# A nanobody on a DUF6968 domain, step by step

The target is a DUF6968 domain-containing protein from a Chromatiales bacterium, and the sequence shown may be one domain of it.

Target sequence: MDVPIAKSEIIYCSTDGEELATVIQVGQLRQQDEQRWACDVEIPGVERKRTIHGDDSLHALILAMGFLADRLEYLVTTGASVLSPDTREPAPISKIVPRL

The binder is a nanobody, a single antibody domain that reaches its target mainly through three loops, CDR1, CDR2 and CDR3.

Starting binder sequence: QVQLQESGGGLVQAGGSLRLSCAASGSTLDIYLMGWYRQAPGKEREFVAGIYSFGATVYADSVKGRFTISRDNAKNTVYLQMNSLKPEDTAVYYCAVLGFDGADYYYSDEEAYDYWGQGTQVTVSS

A model of the two together, with the target as the first chain:
């Protein structure tokens, strides 16, 4: 992701106990055609770049935040952990990726 | 692998109501978006309504204010409440699912959906 509009540093702990210091990234809103906008999301080493589409720039952003929140919850539910980098304690996903 | 089973279709008079259900089974933890499409005879399949895993909803303009999509996560079931039905709503209604690992997409891009139900007939008489 070239120039994110937002980012948050995390420590991702996989189910096999490996730790990865990484960053949640949200990309710039861009219009792709008359009817849709795009917002990219990415977590290097955890989630490949995803292009989330919406009807306007706000809609694309809201859907992108929802994708991140629920994807991270899914990973945690299936056995991974997301830690705060400064305390190394688990952080609630809603505190990291609030919905707009 | 996700399996989809629609139910709730039937014959109803104009102005009436129906509630469609779509039960998902299999690998349902990966579902990001569940949607309803419909196809009238001789027409292309069109988007009706969708609901994201986080609860946001989207509707086609032709059904806004009349149809409501909802989700019961405990049952992995999506509902389409159809009120104020018109003869133009007559179609086969299909449930469709897109997973988190699917192609990058727009909610009304039918080619992006990974799994489809068999369809349920809705017939609205005048």
């Amino acid at each position: 992701m070239d120039v994110p509009i937002a980012k948050s540093e995390i420590i991702y702990c996989s189910t096999d106990g490996e730790e990865l210091a990484t960053v949640i990234q949200v990309g710039q809103l861009r219009q792709q055609d008359e009817q849709r906008w795009a917002c990219d999301v990415e977590i290097p080493g955890v989630e490949r770049k995803r292009t989330i589409h919406g009807d306007d720039s706000l809609h694309a952003l809201i859907l992108a935040m929802g994708f991140l929140a629920d994807r991270l919850e899914y990973l945690v539910t299936t056995g991974a952990s997301v830690l705060s980098p400064d305390t190394r304690e688990p952080a609630p996903i809603s505190k990291i990726v609030p919905r707009l | 692998q996700v399996q989809l089973q629609e139910s709730g279709g039937g014959l109803v008079q104009a102005g009436g109501s129906l509630r469609l259900s779509c039960a998902a089974s299999g690998s349902t933890l990966d579902i990001y978006l569940m949607g309803w499409y419909r196809q009238a005879p001789g027409k292309e399949r069109e988007f009706v309504a969708g609901i994201y895993s986080f609860g946001a909803t989207v509707y086609a303009d032709s059904v806004k204010g009349r149809f409501t999509i909802s989700r019961d996560n405990a049952k992995n079931t999506v509902y389409l409440q159809m009120n104020s039905l018109k003869p133009e709503d007559t179609a086969v209604y299909y449930c469709a699912v897109l997973g988190f690992d699917g192609a990058d997409y727009y909610y009304s891009d039918e080619e992006a959906y990974d799994y489809w139900g068999q369809g349920t007939q809705v017939t609205v008489s005048s």

Residues are numbered sequentially along each chain, not by an antibody scheme. Everything said here about structure and binding comes from computer prediction; none of it has been measured.

The site on the target has three parts. One is a helical face with Leu63, Gly66, Phe67, Asp70, Arg71 and Tyr74: mostly greasy or aromatic, with an acid among them. Next to it is a basic patch, where Arg48 and Arg50 lie close to His53. The third part is an edge formed by Arg36 and the acidic loop residue Asp55.

In the starting model, CDR1 and CDR2 of the binder cover the helical face. Leu29 and Asp30 meet the target's Tyr74, Tyr32 stacks against Phe67, and Tyr52 and Phe54 cover Leu63. CDR3 handles the rest: Phe100 reaches Phe67, Asp101 forms a salt bridge with Arg50, and Tyr106 and Tyr107 approach Asp55.

Each step below changes one or more binder residues in the best design so far, called the baseline. An edit is carried forward only when the new design replaces that baseline.

## Step 1: L29I, S53A, G102S and Y106E

These four edits touch all three binder loops, and together they are predicted to diminish binding by a large margin. The baseline stays as it was. Before the edits, Leu29 rests on the target's Tyr74, Ser53 hydrogen-bonds to Asp70, the backbone of Gly102 bonds to Arg50, and Tyr106 spans Arg36, His53 and Gly54 while bonding to Asp55. Afterwards, the model cannot place any of the four new residues reliably. One plausible contributor is Y106E, which sets an acid where the target already has the acidic Asp55, but the four edits cannot be told apart.

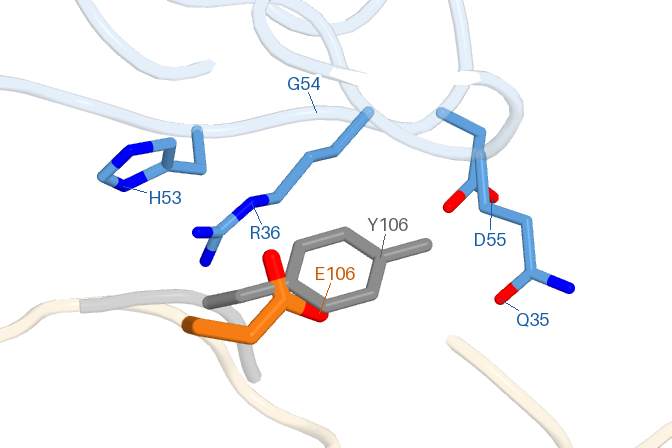
Close-up of Y106E, with the old side chain in gray, the new one in orange and the target's Gln35, Arg36, His53, Gly54 and Asp55 in blue. Each close-up shows one of several predicted models, with close polar atoms joined by dashes; some don't hold up in repeat predictions, and the text doesn't count them.

## Step 2: L29Y

With this single CDR1 edit, predicted binding is essentially unchanged, and the baseline keeps Leu29. The leucine rests on the target's Tyr74, and the new tyrosine does the same. Nearby, the binder's Asp30 loses its hydrogen bond to that same Tyr74. A kept contact and a lost bond fit a result with no clear direction: the larger aromatic side chain is tolerated here, with no sign that it helps.

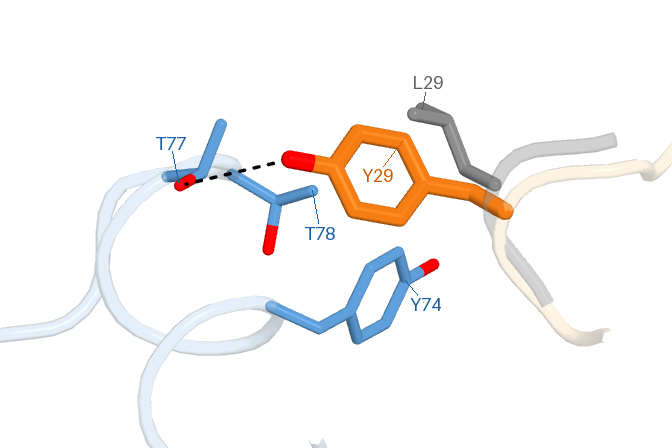
Close-up of L29Y beside the target's Tyr74, Thr77 and Thr78.

## Step 3: S108T

This edit adds one methyl group in CDR3, and the design ranks far higher than the baseline. It becomes the new baseline, so Thr108 is carried forward. Neither serine nor threonine at 108 has a steady contact with the target, so any effect must be indirect. Elsewhere in the model, the binder's Ala103 now rests on Phe67, and Asp104 gains a salt bridge with Arg50 and a backbone hydrogen bond to His53, while Gly102 loses its backbone bond to Arg50. The contacts don't show how residue 108 would cause these shifts.

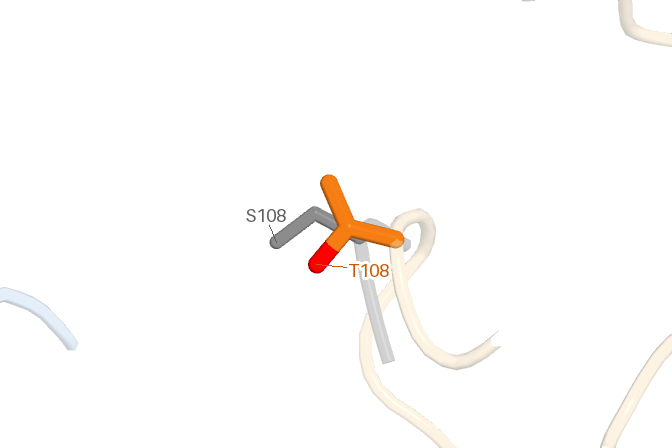
Close-up of S108T, where no target residue is close enough to be drawn.

## Step 4: V58D and Y106P

The pair, one edit in CDR2 and one in CDR3, comes out behind in the prediction, and the baseline is kept. Val58 hardly reaches the target's His59; Asp58 hydrogen-bonds to it but also sits near Asp55, a residue of the same charge. Tyr106 covers Arg36, His53 and Gly54 and bonds to Asp55; Pro106 keeps only the contacts with Arg36 and His53. The binder's Asp109 also loses a salt bridge with Arg36. Proline has no hydroxyl to replace the lost bond to Asp55, which may be part of the cost, though V58D could share the blame.

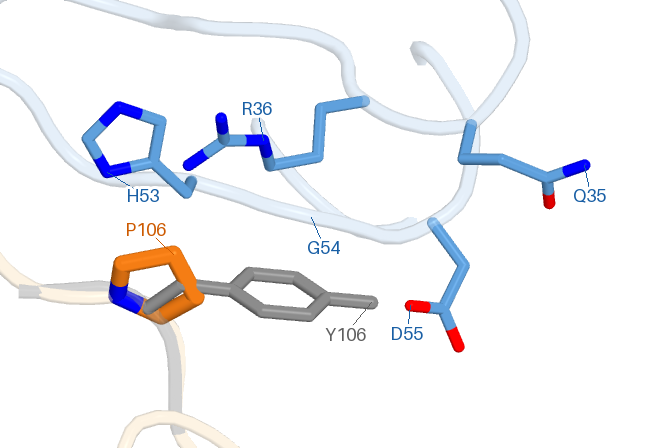
Close-up of Y106P with the target's Gln35, Arg36, His53, Gly54 and Asp55.

## Step 5: Y32H and F54M

With these edits in CDR1 and CDR2, predicted binding is reduced, and neither is kept. His32 still stacks on the target's Phe67, as Tyr32 did. The change at 54 is more visible: Phe54 covers Leu63, Gly66 and Asp70 and bonds to Asp70 through its backbone, whereas Met54 touches only Gly66. Asp30 now rests on Tyr74, but Asp101 loses its salt bridge with Arg50. The shrunken contact at 54 is a likely reason for the drop, but the two edits were not tested separately.

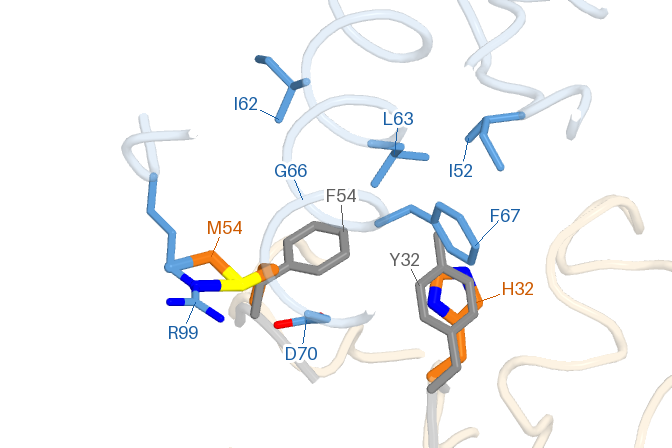
Close-up of Y32H and F54M with the target's Ile52, Ile62, Leu63, Gly66, Phe67, Asp70 and Arg99.

## Step 6: A103D

This CDR3 edit ranks about level with the baseline, which therefore keeps Ala103. Alanine rests on the target's Phe67. Aspartate gives that up for a salt bridge with Arg48 and a backbone-to-backbone hydrogen bond with Thr51. The neighborhood rearranges too: Tyr32 bonds to the backbone of Leu63, and the backbones of Asp101 and Gly102 bond to Arg48, while Asp30 loses its bond to Tyr74, Phe54 its backbone bond to Asp70, and Asp101 its backbone bond to Arg50. An acid suits this basic patch, but the gains and losses appear to cancel.

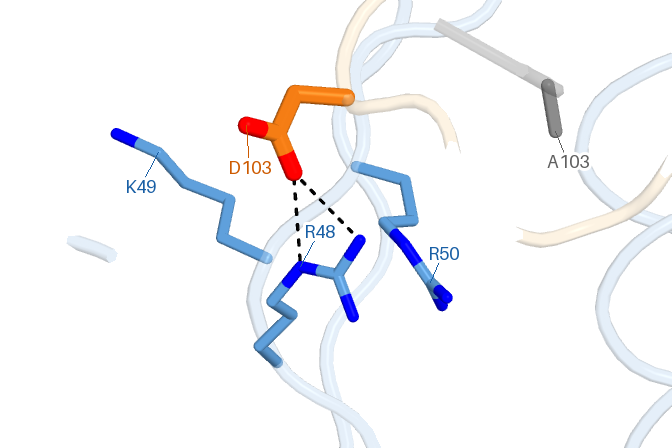
Close-up of A103D with the target's Arg48, Lys49 and Arg50.

## Step 7: L29S, F54Y, Y106E and Y107P

This set of four is predicted to diminish binding strongly, and the baseline stands. The whole binder shifts in the model. Ser29 only grazes the target's Tyr74. Tyr54 moves to Ile52, Leu63 and Phe67 and bonds to the backbone of His53, leaving Gly66 and Asp70. Glu106 forms a salt bridge with Arg36, yet Pro107 loses the contact and hydrogen bond that Tyr107 makes with Asp55. Tyr52 also leaves Leu63. New bonds do not rescue the design, perhaps because so much of the original contact is given up; no single edit can be held responsible.

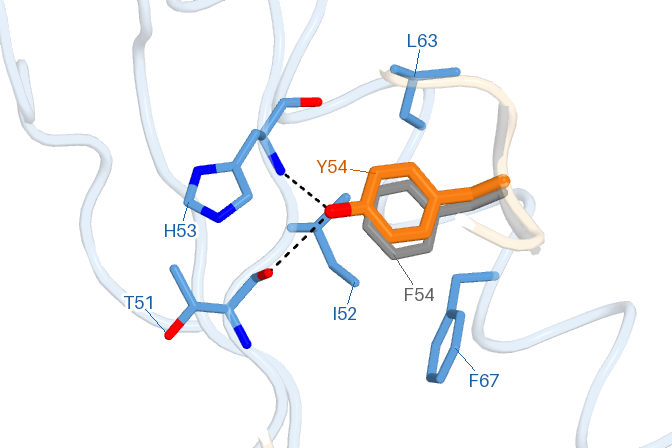
Close-up of F54Y with the target's Thr51, Ile52, His53, Leu63 and Phe67.

## Step 8: F54Q and A103F

The two edits, in CDR2 and CDR3, leave the design ranked far lower, so both are dropped. Gln54 keeps the backbone bond to the target's Asp70 and a contact with Gly66 but no longer covers Leu63. Phe103, though much larger than alanine, has no steady contact at all, and the touch on Phe67 is gone. Asp104 loses its salt bridge with Arg50 and Asp30 its bond to Tyr74, while Tyr106 gains one to the backbone of Gln35. Polar glutamine is a poor match for greasy Leu63, which may contribute, but A103F is just as much a suspect.

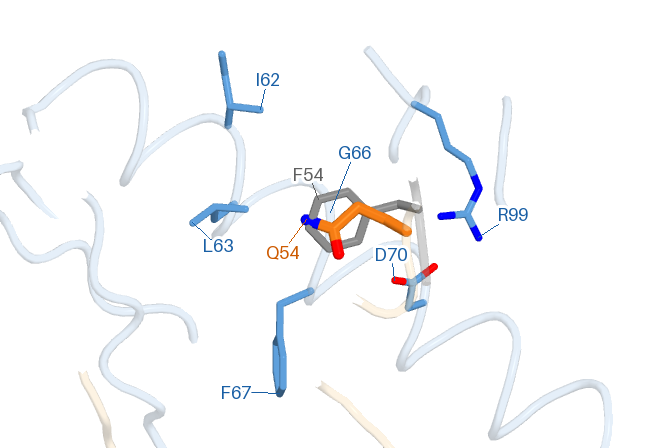
Close-up of F54Q with the target's Ile62, Leu63, Gly66, Phe67, Asp70 and Arg99.

## Step 9: V58D and Y105H

Predicted binding is about the same with this pair, and the baseline does not change. Asp58 again hydrogen-bonds to the target's His59 while sitting near the like-charged Asp55. That benefit and that cost may offset each other. At 105, histidine grazes His53 just as tyrosine does. V58D was also present in the weaker pair of step 4. Here it does no visible harm, which shifts some suspicion there toward Y106P without settling the matter.

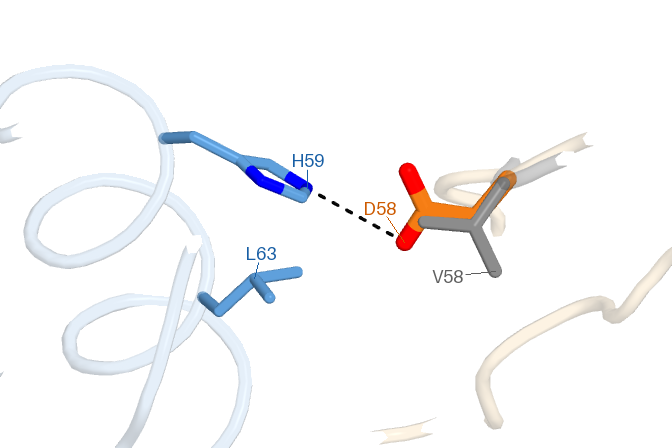
Close-up of V58D with the target's His59 and Leu63.

## Step 10: Y32W and Y106P

This pair comes out ahead in the prediction, and both edits are carried into a new baseline. Tyr32 meets only the target's Phe67, whereas Trp32 spreads over Ile52, Phe67 and Asp70 and hydrogen-bonds to Asp70. Pro106 again keeps Arg36 and His53 but loses Gly54 and the bond to Asp55. Around them, Asp30 and Phe100 now rest on Tyr74, and Ser53 touches Asp70 without bonding to it; Asp101 loses its backbone bond to Arg50. Tryptophan's larger aromatic surface is the likelier source of the gain, since Y106P was in a weaker pair earlier, but neither edit was tried alone.

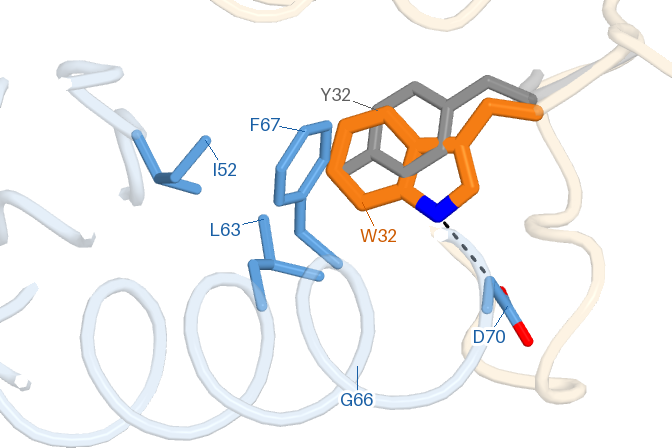
Close-up of Y32W with the target's Ile52, Leu63, Gly66, Phe67 and Asp70.

## Step 11: A56L

This lone CDR2 edit ranks lower than the baseline, so Ala56 stays. Alanine hardly reaches the target's Leu63, while leucine rests firmly on it. Greasy against greasy looks like good chemistry, and no other contact is seen to be lost, so the contacts do not explain the drop. Leucine's extra bulk may carry a cost that a contact list misses.

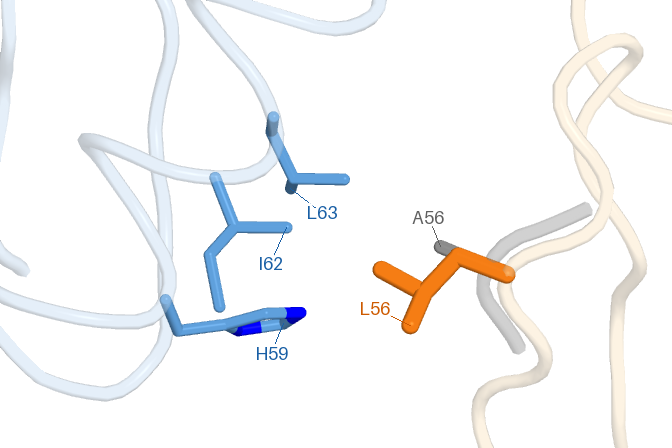
Close-up of A56L with the target's His59, Ile62 and Leu63.

## Step 12: L29S, M34R, L98R and G102N

Taken together, these four edits are predicted to boost binding, and all of them enter the new baseline. Only residue 29 touches the target: Ser29 still rests on Tyr74, as Leu29 did. Residues 34, 98 and 102 have no steady target contact before or after. The one gain elsewhere is a backbone hydrogen bond from Asp101 to Arg50. That hardly accounts for the improvement, and the contacts give no basis for choosing among the four edits.

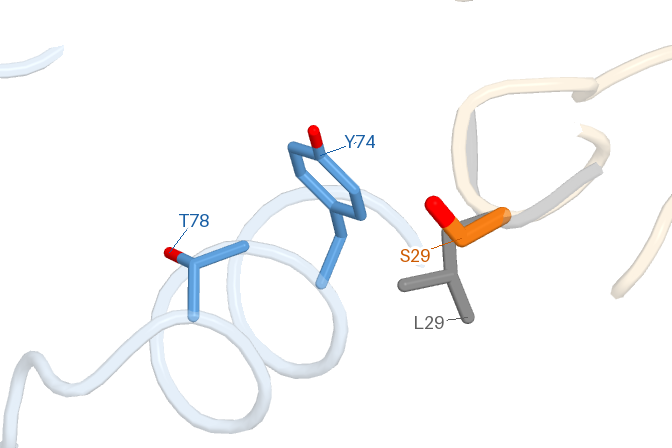
Close-up of L29S with the target's Tyr74 and Thr78.

## Step 13: S29R, D104L, P106R and Y107R

With these four edits, predicted binding is greatly reduced, and the baseline is retained. In it, Asp104 is a hub: it has salt bridges with the target's Arg48 and Arg50, its side chain bonds to the backbone of Thr51, and its own backbone bonds to His53. Pro106 rests on Arg36 and His53, Tyr107 bonds to Asp55, and Ser29 touches Tyr74. None of the replacements can be placed with confidence. Leucine cannot form salt bridges, so D104L is a natural suspect, though the other three edits are not cleared.

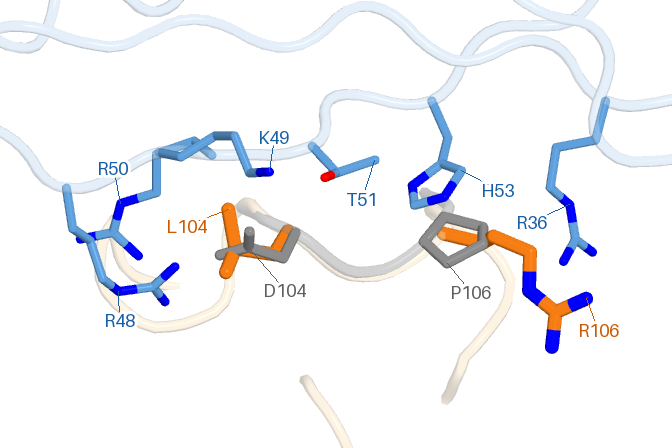
Close-up of D104L and P106R with the target's Arg36, Arg48, Lys49, Arg50, Thr51 and His53.

## Step 14: Y105W

Swapping one CDR3 aromatic for a larger one leaves predicted binding much the same, and Tyr105 remains in the baseline. Both side chains only brush the target's His53. A position with so little contact probably has little to gain from size.

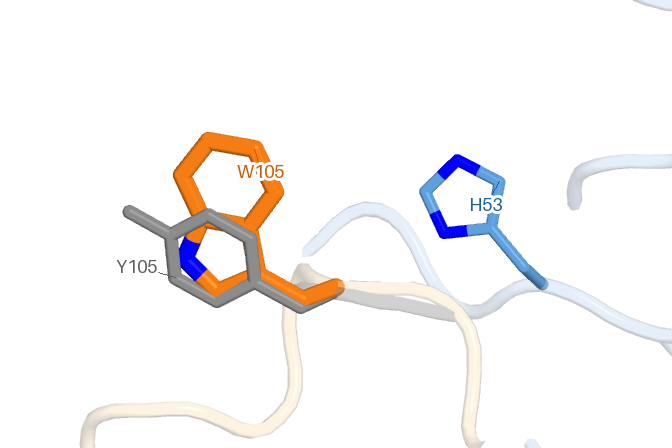
Close-up of Y105W beside the target's His53.

## Step 15: Y52E and F54L

These neighboring CDR2 edits are predicted to diminish binding sharply, and the baseline stays. Tyr52 rests on the target's Leu63, and Phe54 covers Ile62, Leu63, Gly66 and Asp70 with a backbone bond to Asp70. Neither replacement has a dependable position in the model. A charged glutamate suits greasy Leu63 poorly, which may matter, but F54L came with it.

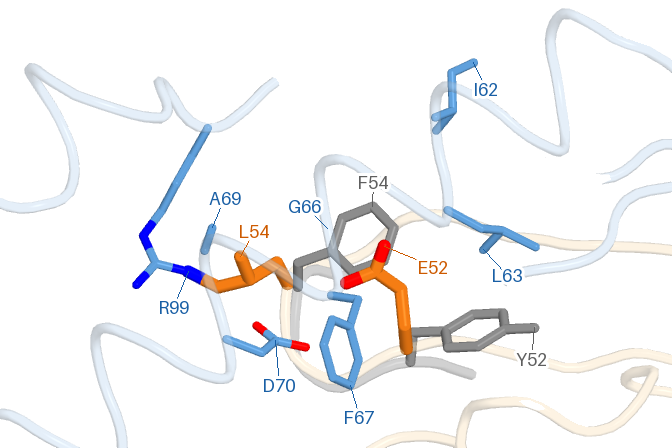
Close-up of Y52E and F54L with the target's Ile62, Leu63, Gly66, Phe67, Ala69, Asp70 and Arg99.

## Step 16: T108S

This edit reverses the one from step 3, and the design ranks about equal to the baseline, which keeps Thr108. As before, neither side chain has a steady target contact. The large gain once seen with threonine is therefore not mirrored by a loss here. Its value may depend on the rest of the sequence, or the earlier jump may overstate it; the contacts cannot say which.

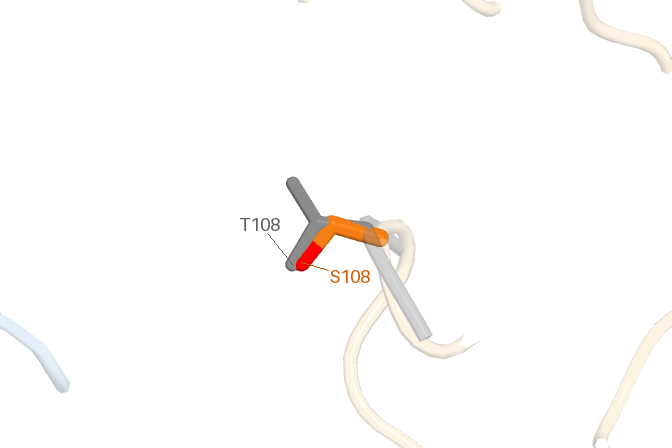
Close-up of T108S, where no target residue is close enough to be drawn.

## Step 17: Y52M and F54W

The second pair at these CDR2 positions ranks far below the baseline, and neither edit is kept. Tyr52 and Phe54 again give up their places over the target's Leu63 and its neighbors, and the model finds no reliable position for Met52 or Trp54. Tryptophan is aromatic and greasy, so those qualities alone do not secure position 54. Its greater size may be a problem, but Y52M could be responsible instead.

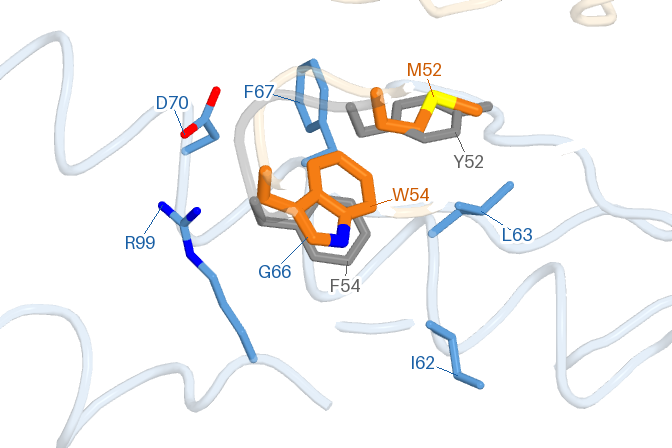
Close-up of Y52M and F54W with the target's Ile62, Leu63, Gly66, Phe67, Asp70 and Arg99.

## Step 18: S53N

For this CDR2 edit, predicted binding is roughly unchanged, and Ser53 stays. In the current baseline, serine only grazes the target's Asp70 and Arg99. The longer asparagine settles against Asp70, but no hydrogen bond appears, which may be why the added contact brings no clear benefit.

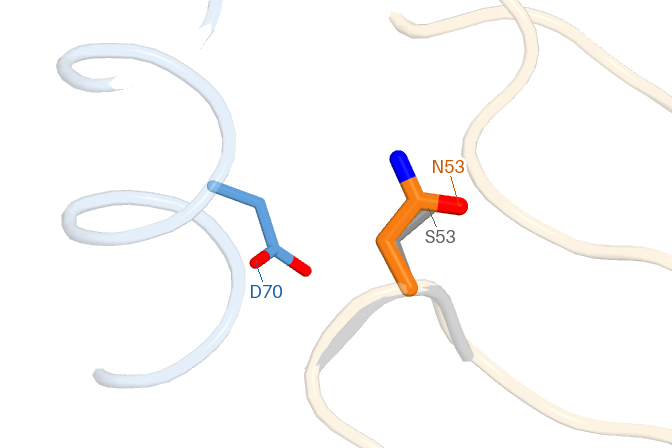
Close-up of S53N beside the target's Asp70.

## Step 19: E110A

Removing this CDR3 charge makes no clear difference to the ranking, and the baseline keeps Glu110. Neither glutamate nor alanine has a steady contact with the target, which fits the flat result.

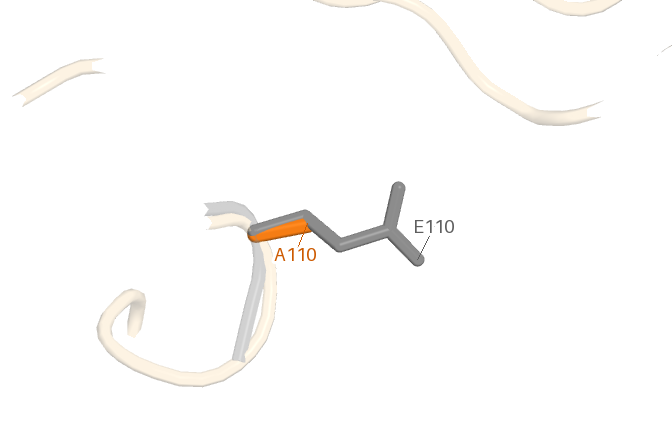
Close-up of E110A, where no target residue is close enough to be drawn.

## The best design

The best design is the one from step 12. It carries S108T, Y32W, Y106P, L29S, M34R, L98R and G102N, and it ranks far higher than the starting binder.

Final binder sequence: QVQLQESGGGLVQAGGSLRLSCAASGSTSDIWLRGWYRQAPGKEREFVAGIYSFGATVYADSVKGRFTISRDNAKNTVYLQMNSLKPEDTAVYYCAVRGFDNADYPYTDEEAYDYWGQGTQVTVSS

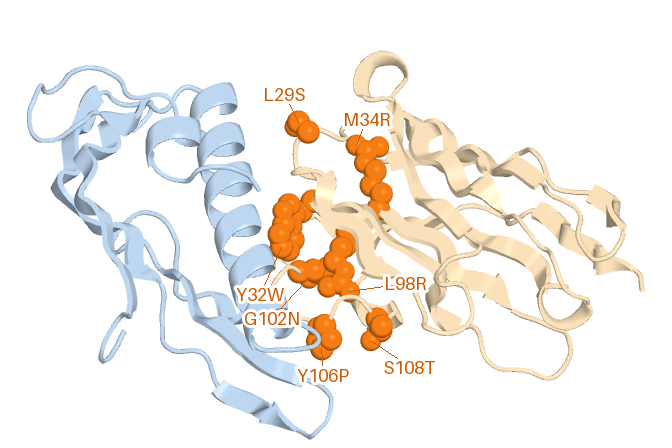
The whole final complex, with the target in pale blue, the binder in pale orange and the side chains that differ from the start as orange spheres.

## What this target wants from a binder

On the helical face, the predictions favor broad aromatic cover. At binder position 32, tryptophan belongs to a pair that gains and histidine to one that loses. Phe54 is best left alone: methionine, tyrosine, glutamine, leucine and tryptophan all sit in designs that rank lower, though always alongside other edits. Tyr52 also looks worth keeping, but it was changed only together with Phe54.

Against the basic patch, the predictions favor acids. Asp101 and Asp104 pair with the target's Arg48 and Arg50, and the design that loses the charge at 104 falls far, with three other edits involved. An extra acid at 103 adds nothing clear.

Near Asp55, Tyr107 supplies a hydrogen bond, and both sets that replace it do badly. At 106, proline appears in one gain and one loss, while glutamate and arginine appear only in sets that fall far.

Position 56 is best kept small, since leucine alone lowers the ranking. Position 29 accepts leucine, tyrosine or serine in some settings. Single edits at 53, 105 and 110 change little, so they offer little leverage. The benefits credited to 34, 98, 102 and 108 remain unexplained, and testing those edits one at a time would teach the most.